# Shaping an antibody interface on a helix-turn-helix protein

A lone tryptophan stood on a helix of the target, a helix-turn-helix type 11 domain-containing protein from Bacteroidota, within a site that also included a pair of glutamates and several arginines. The binder was an antibody Fv, numbered here sequentially along VH and VL. All structures and binding effects below were computed, and none was measured.

Target sequence: MDELKPLDIAHRFIRRLHCESTGTRGELARHLGITPAWVNTYKNKIEELYKVNIQYCRKRETYFVSEDDRKKLPPPYLE

Starting Fv: VH: EVQLQQSGPELEKPGASVKISCMASGYTFTNYRMNWVKQSNGKSLEWIGNIYPGNDFIRYNQKFKDKATLTVDKSSSTAYMQLKSLTSEDSAVYYCARFPTPNFGGLDDAYWGQGTSVTVSS VL: DIVMTQSPATLSVTPGDRVSLSCRASQSDDIDVHWYQQKSHESPRLLIKYGETSDIPSRFSGSGSGSDFTLSINSVEPEDVGVYYCQNDNSNSYTFGSGTKLEIK

The two are predicted to dock like this:
Amino acid sequence: MDELKPLDIAHRFIRRLHCESTGTRGELARHLGITPAWVNTYKNKIEELYKVNIQYCRKRETYFVSEDDRKKLPPPYLE
Amino acid sequence: EVQLQQSGPELEKPGASVKISCMASGYTFTNYRMNWVKQSNGKSLEWIGNIYPGNDFIRYNQKFKDKATLTVDKSSSTAYMQLKSLTSEDSAVYYCARFPTPNFGGLDDAYWGQGTSVTVSS
Amino acid sequence: DIVMTQSPATLSVTPGDRVSLSCRASQSDDIDVHWYQQKSHESPRLLIKYGETSDIPSRFSGSGSGSDFTLSINSVEPEDVGVYYCQNDNSNSYTFGSGTKLEIK
């Protein structure tokens, strides 16, 4: 449940950003198995580490990054 | 114990530039974004932008992108904001601030500098 | 950007009154709201960070959901005179409400 959980959570967040399919903060929190507050913490850490802006699209109900910022993120892992 | 000490008041002419400093103490400067806020007419608050001193990542409010330049000096734990091409519209009090910051232990507290008055004469 | 609408602009009260200051966001998702107090000739001071009270008197409390947020003062004291601001925080950008001035009659 919690061995490499922080790294796993960050990579799962980033993968969902690449797909533009995170859901709302509450939905993403449930998918990641964390609180909505921790979604904010991971968002902040990802933004700082990779120098990206993680934005939120209300209409599509997803977090996303610009095309330029997507290139700064690590590539999505294959499952 | 966290303190943000800003430089003193500025009086400038239209067209000039000014550089405001904000010296941080009481926390690890490189771990928190430093924000800048404009207060007009003693009331209206507008976020200008922030900078993450750990890697110099900067965000600007689009309104201020062509007006303000944010920098840091990590060795002195000091943040700077330069305002260029001053007009009377730039007359305001400017604050540096550390906003509530998400962390795994919760949301860290906010701290504000004392403010720096900038007056642009006609 | 999210617009934060505060009301009323000015609130004149008597010490001991229970008061509520309103802040409405232009959208309801992915928004955290903080409240600040600014006394005359001072910088803003954090009162309420999202879901928590800072080091402040217990008479201050924050509530809200969706797009509607409230700062409550359950017994106003003369020292509470000042301007109160709500702040939208989405960690990439920030917007402030126009402020509510609290006065003593």

Each step was compared with the parent sequence, meaning the best design up to that point. Binder residues carry the label VH or VL, and all others belong to the target.

## The acidic helix and its neighbours

Following VH R33L+F57Y+N103D in step 1, the Fv was predicted to bind much more weakly. In the parent sequence, VH R33 formed salt bridges with E47 and E48, VH F57 lay against K51 and V52, and the backbone of VH N103 hydrogen-bonded to T41. The variant could not be placed reliably on the target. Removing the positive charge that faced the glutamates was a plausible cause, although the substitutions were not tested separately.

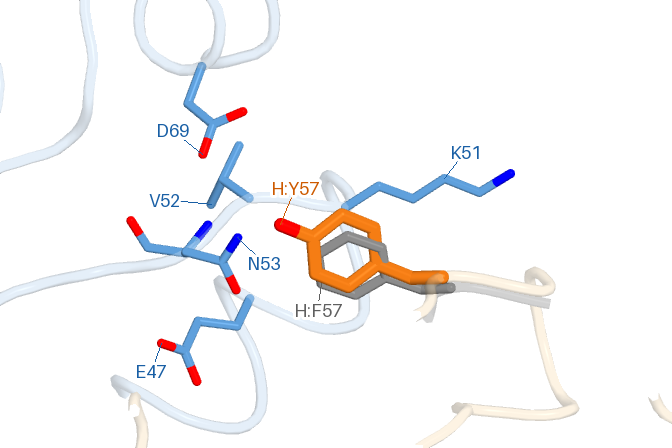
VH F57Y is overlaid on the earlier pose near target E47, K51, V52 and N53, with the old side chain gray, the new one orange and target residues blue. Dashes in these pictures mark polar contacts in a single prediction; some don't hold up in repeat predictions, and the text doesn't count them.

The computed verdict on step 2, VH R59H + VL D32N+N92F, was much worse binding. Salt bridges had joined VH R59 to E47 and VL D32 to R25, while VL N92 had hydrogen-bonded to E47 and the I54 backbone. No dependable binding mode emerged, perhaps because so much polar pairing was disturbed at once.

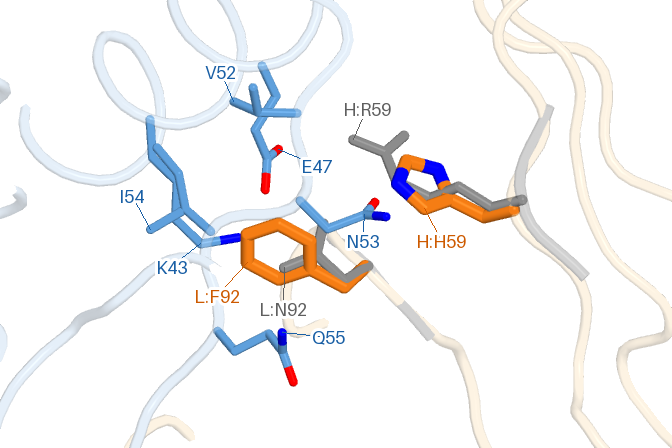
VL N92F and VH R59H are superposed on the earlier pose beside target K43, E47, N53 and I54.

Given VL S91Y, the step 3 variant was expected to roughly equal the parent sequence, which was retained. The serine had hydrogen-bonded to K43. Tyrosine bonded to K43 through its backbone and rested against N40, but VH R33 lost its bonds to N44 and E47, and VL N90 its bond to K43. Gains and losses apparently cancelled.

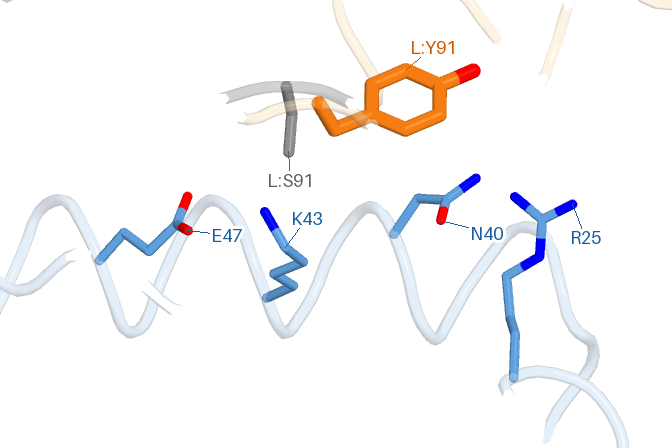
VL S91Y is shown with target R25, N40, K43 and E47.

For the VH R59Y variant of step 4, the modelled interface bound far worse. Arginine had paired with E47 and hydrogen-bonded to N53, whereas the tyrosine variant had no clear placement. Either the lost charge or a poor fit of the rigid ring could have been responsible, and this step could not distinguish them.

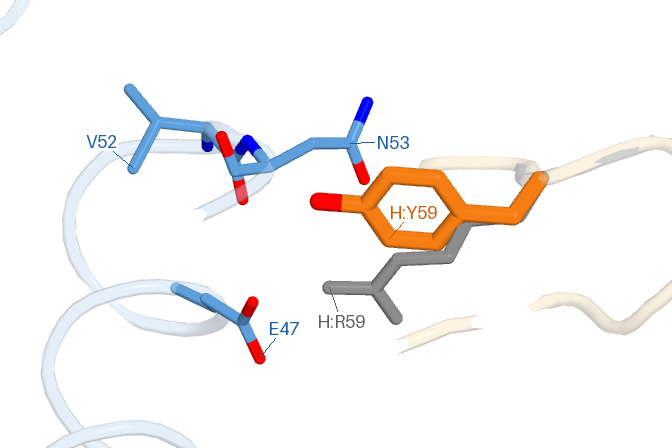
VH R59Y is overlaid on the earlier pose near target E47, V52 and N53.

## The VL loops and the centre of the site

Following VL N90L in step 5, predicted binding was much weaker, and the complex could not be modelled with confidence. The asparagine had bonded to K43 through its backbone, which leucine could in principle also do, so the contacts did not explain the loss.

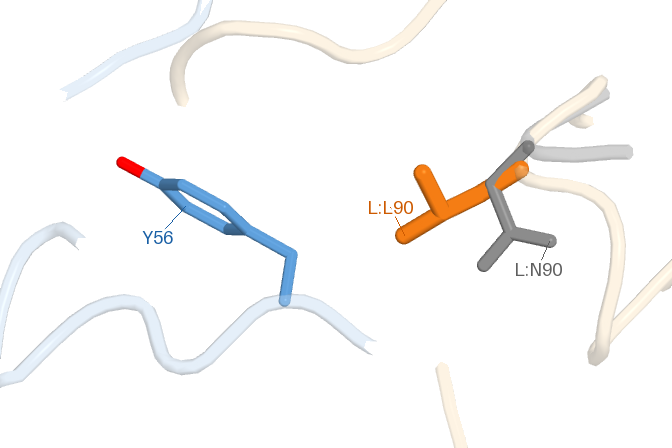
VL N90L is shown with target Y56.

The verdict on step 6, VL Q27W+S28I, was improved predicted binding, and this variant became the parent sequence. VL W27 lay against R58 as the glutamine had, while VL I28 gave up the serine's hydrogen bond to R58 and only grazed it. An indole offers an arginine a broad, electron-rich face, which may have outweighed the lost bond, but neither substitution was tried alone.

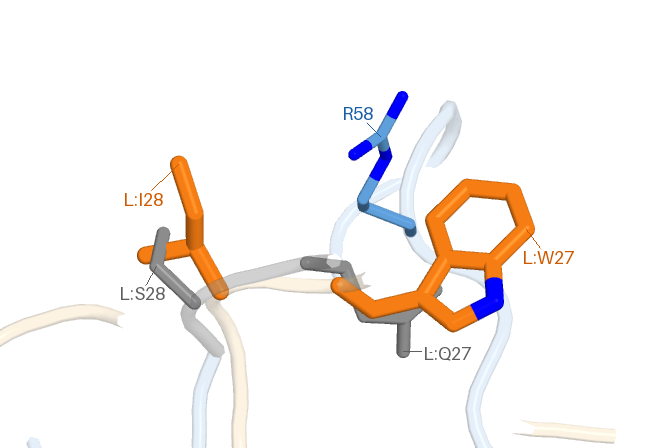
VL Q27W+S28I is shown beside target R58.

Given VH F57G+P102A + VL N92A, the step 7 variant was expected to fall far short of the new parent sequence. VH F57 had covered K51 and V52, VH P102 had nestled against N40, T41 and N44, and VL N92 had contacted E47 and N53. No reliable complex resulted. Each substitution trimmed a side chain, probably removing surface that held the partners together.

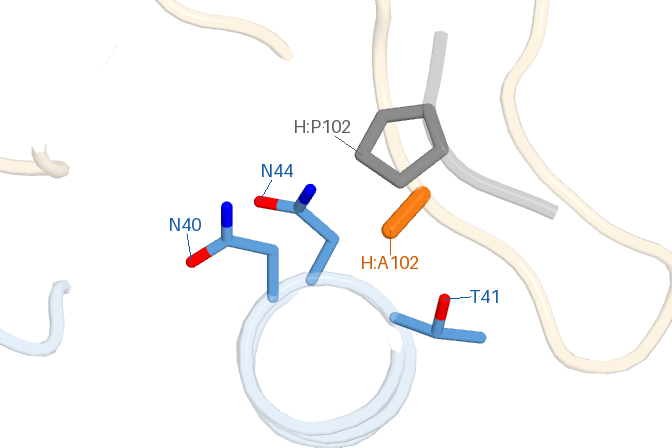
VH P102A is shown with target N40, T41 and N44.

## The surface around target R25

For the VL D30N variant of step 8, the computed interface bound worse. Asparagine preserved the aspartate's packing against R25 and Y56 and its hydrogen bonds to Y63 and the R25 backbone, but lost the salt bridge to R25. Because the two side chains are so similar in shape, the result pointed to charge, although contacts also changed elsewhere, including an approach of VH R59 to the like-charged K43.

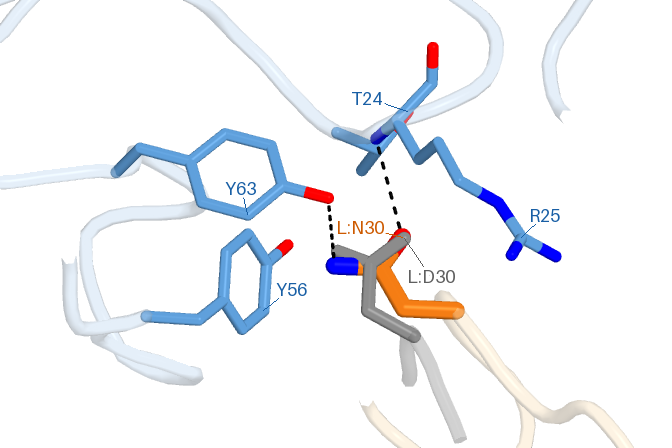
VL D30N is shown with target T24, R25, Y56 and Y63.

Following VL D30N+N90D in step 9, the Fv was again predicted to bind more weakly than the parent sequence. VL D90 exchanged a backbone hydrogen bond to K43 for a salt bridge with R58. However, VL N30 lacked the bridge to R25, VH R33 lost its bridge to E48, and VH N55 lost its hydrogen bonds to E48 and K51. The new ion pair apparently did not compensate.

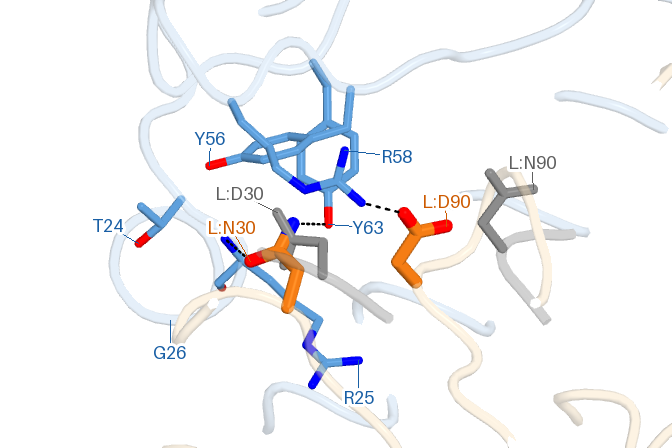
VL D30N+N90D is shown with target R25, Y56, R58 and Y63.

## The VH loops, from target W38 to N53

The computed verdict on step 10, VH R59I+P102L + VL I31W, was improved binding, and all three substitutions were carried forward. The Fv shifted on the target. VH I59 packed against N53, replacing an arginine that had hydrogen-bonded to N53 and, in this parent sequence, paired with E48. Where proline had touched N40, T41 and N44, VH L102 met A37 and W38 and bonded to T41 through its backbone. VL W31, like the isoleucine before it, merely brushed R25.

Leucine suited the nonpolar patch at A37 and W38, though its share of the gain was not isolated. A charge at VH 59 was evidently dispensable in this setting, suggesting that shape had contributed to the tyrosine result.

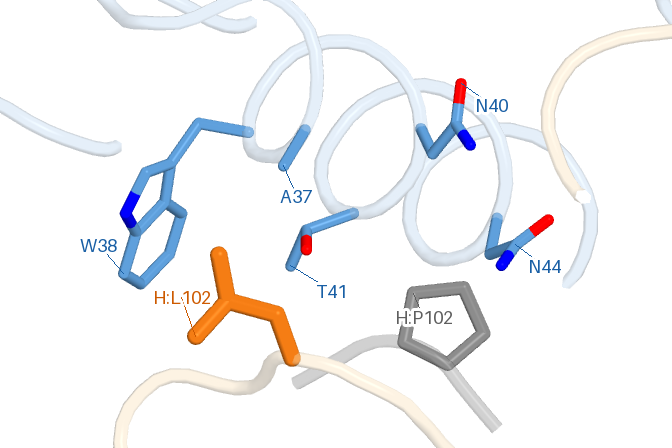
VH P102L is shown with target A37, W38, N40, T41 and N44.

Given VH I59R+L102R + VL W31I, the step 11 variant was expected to fall far below the parent sequence. Two substitutions were reversions: VH R59 bonded to E47 and N53, and the VL I31 backbone bonded to R25. VH R102 touched A37 and T41 but lacked leucine's contact with W38 and its hydrogen bond to T41, while VH R33 lost contacts with N44 and E48. A charged side chain may have suited the nonpolar patch poorly, although the reversions could also have contributed.

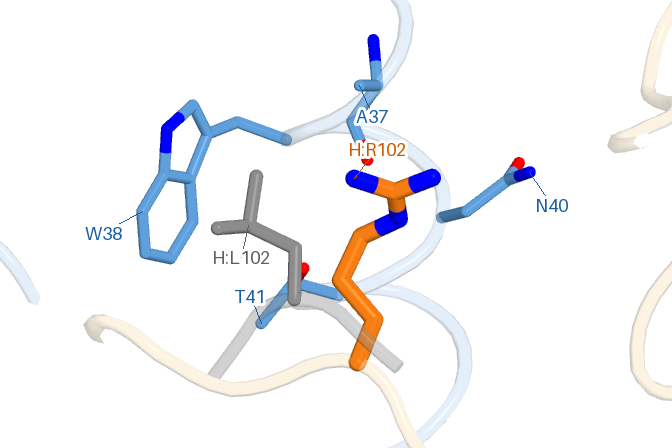
VH L102R is shown with target A37, W38, N40 and T41.

For the VH R33S+N55Q variant of step 12, predicted binding was far worse, with no trustworthy arrangement of the complex. VH R33 had engaged N44, E47 and E48, and VH N55 had hydrogen-bonded to K51 and the E48 backbone. Serine could supply neither arginine's reach nor its charge, and the longer glutamine may have misplaced its amide.

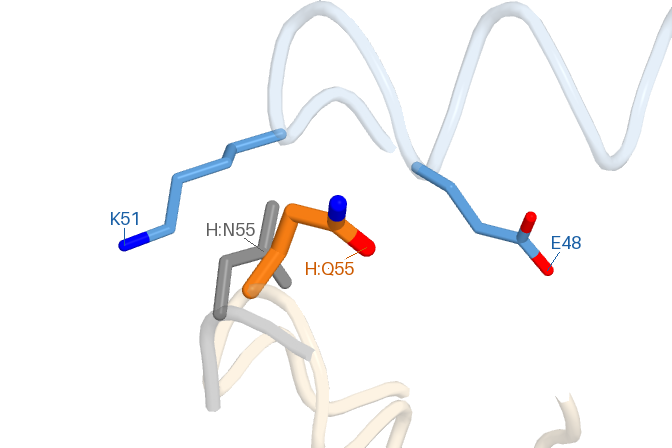
VH N55Q is superposed on the earlier pose beside target E48 and K51.

## Contacts across both chains

Following VH F57R + VL W27Y in step 13, the Fv was predicted to bind much more weakly, and its position became uncertain. VH F57 had rested on E47, K51 and V52, and VL W27 on Y56 and R58. A positive charge near K51, a smaller ring beside R58, or both could have been to blame.

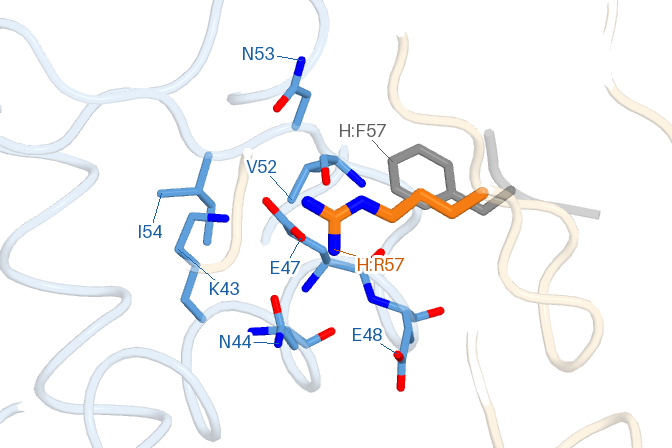
VH F57R is overlaid on the earlier pose near target E47, E48, V52 and N53.

The verdict on step 14, VH R33K + VL N92S, was sharply worse predicted binding. Lysine kept the salt bridge to E47 and still touched E48, but lost the E48 bridge and the contacts with N44. VL S92 hydrogen-bonded to K43 and the I54 backbone, residues the asparagine had only skimmed. Since the serine gained contacts, the likelier cause was that lysine's single amine could not span the partners of a guanidinium group.

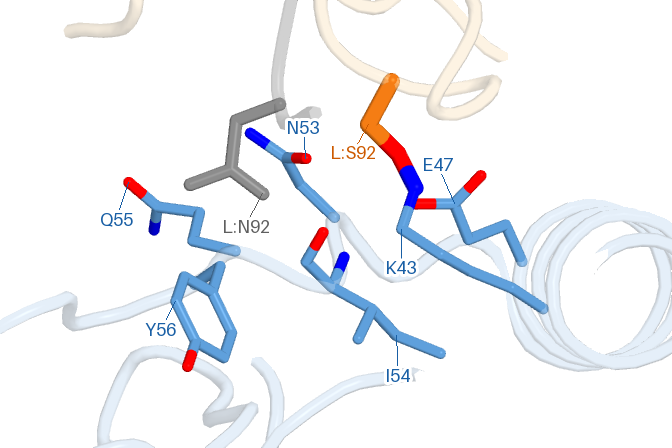
VL N92S is shown with target K43, E47, N53 and I54.

Given VH F104L+G106D + VL W27Q, the step 15 variant was expected to fall far short of the parent sequence. VH F104 had packed against P6 and W38, and VL W27 against Y56 and R58, while VH G106 had made no lasting contact. The variant found no convincing placement. Losing aromatic surface on both chains was a reasonable explanation, though replacing glycine might also have altered its loop.

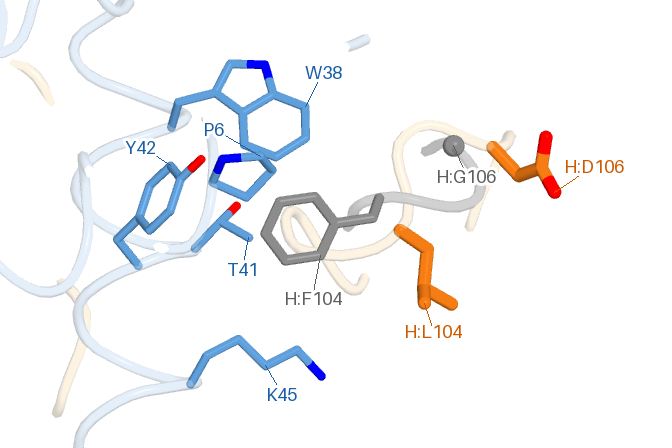
VH F104L+G106D is superposed on the earlier pose near target P6, W38, T41, Y42 and K45.

For the VL N90D variant of step 16, the modelled interface bound better, and the substitution was kept. The asparagine had leaned on R25, yet the aspartate made no persistent target contact. Instead, VL D29 gained packing against R25 and hydrogen bonds to the R25 and G26 backbones, while VL D32 lost its contacts with R25 and A37. The benefit therefore seemed indirect, perhaps arising from loop rearrangement or extra negative charge near a basic surface. In step 9, the same substitution had come with VL D30N and a different parent sequence, so its own effect had been unknown.

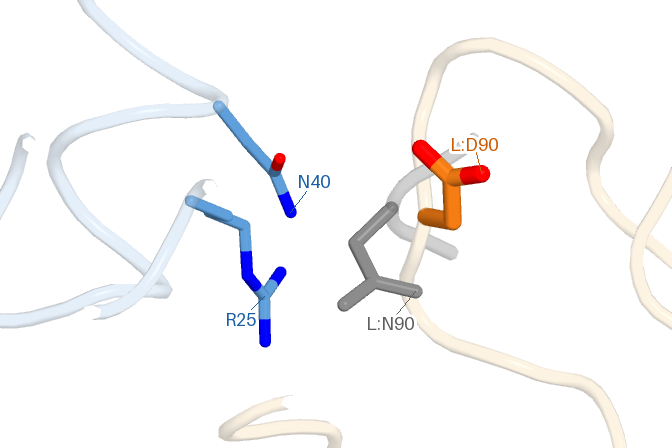
VL N90D is shown with target R25 and N40.

## The whole interface

The step 16 design was the best overall, with a confidently modelled interface and far better predicted binding than the start. It carried VH R59I+P102L and VL Q27W+S28I+I31W+N90D.

Final Fv: VH: EVQLQQSGPELEKPGASVKISCMASGYTFTNYRMNWVKQSNGKSLEWIGNIYPGNDFIIYNQKFKDKATLTVDKSSSTAYMQLKSLTSEDSAVYYCARFPTLNFGGLDDAYWGQGTSVTVSS VL: DIVMTQSPATLSVTPGDRVSLSCRASWIDDWDVHWYQQKSHESPRLLIKYGETSDIPSRFSGSGSGSDFTLSINSVEPEDVGVYYCQNDDSNSYTFGSGTKLEIK

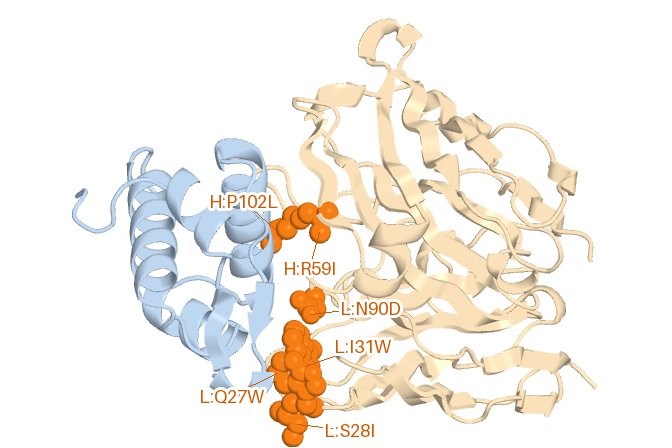
The final complex is shown with the target pale blue, the binder pale orange and side chains that differ from the start as orange spheres.

On VH, the predictions favored arginine at position 33 to span N44, E47 and E48, supported by VH N55 and VH F57 around K51. They favored aliphatic side chains at VH 59 and VH 102, facing N53 and the A37 and W38 patch respectively, with aromatic VH F104 against P6 and W38.

On VL, they favored a large aromatic ring at position 27, beside Y56 and R58, and acidic residues around the basic patch. In the final model, VL D29 held the R25 and G26 backbones, VL D30 paired with target R30, and VL D89 paired with R25, with VL D90 apparently helping indirectly.

The substitutions most clearly disfavored were VH R59Y, VL N90L and VL D30N, each of which lowered predicted binding on its own. Evidence from combined substitutions also argued against replacing VH R33, even with lysine, putting a positive charge at VH 102, or stripping the aromatic side chains from VH 57, VH 104 and VL 27.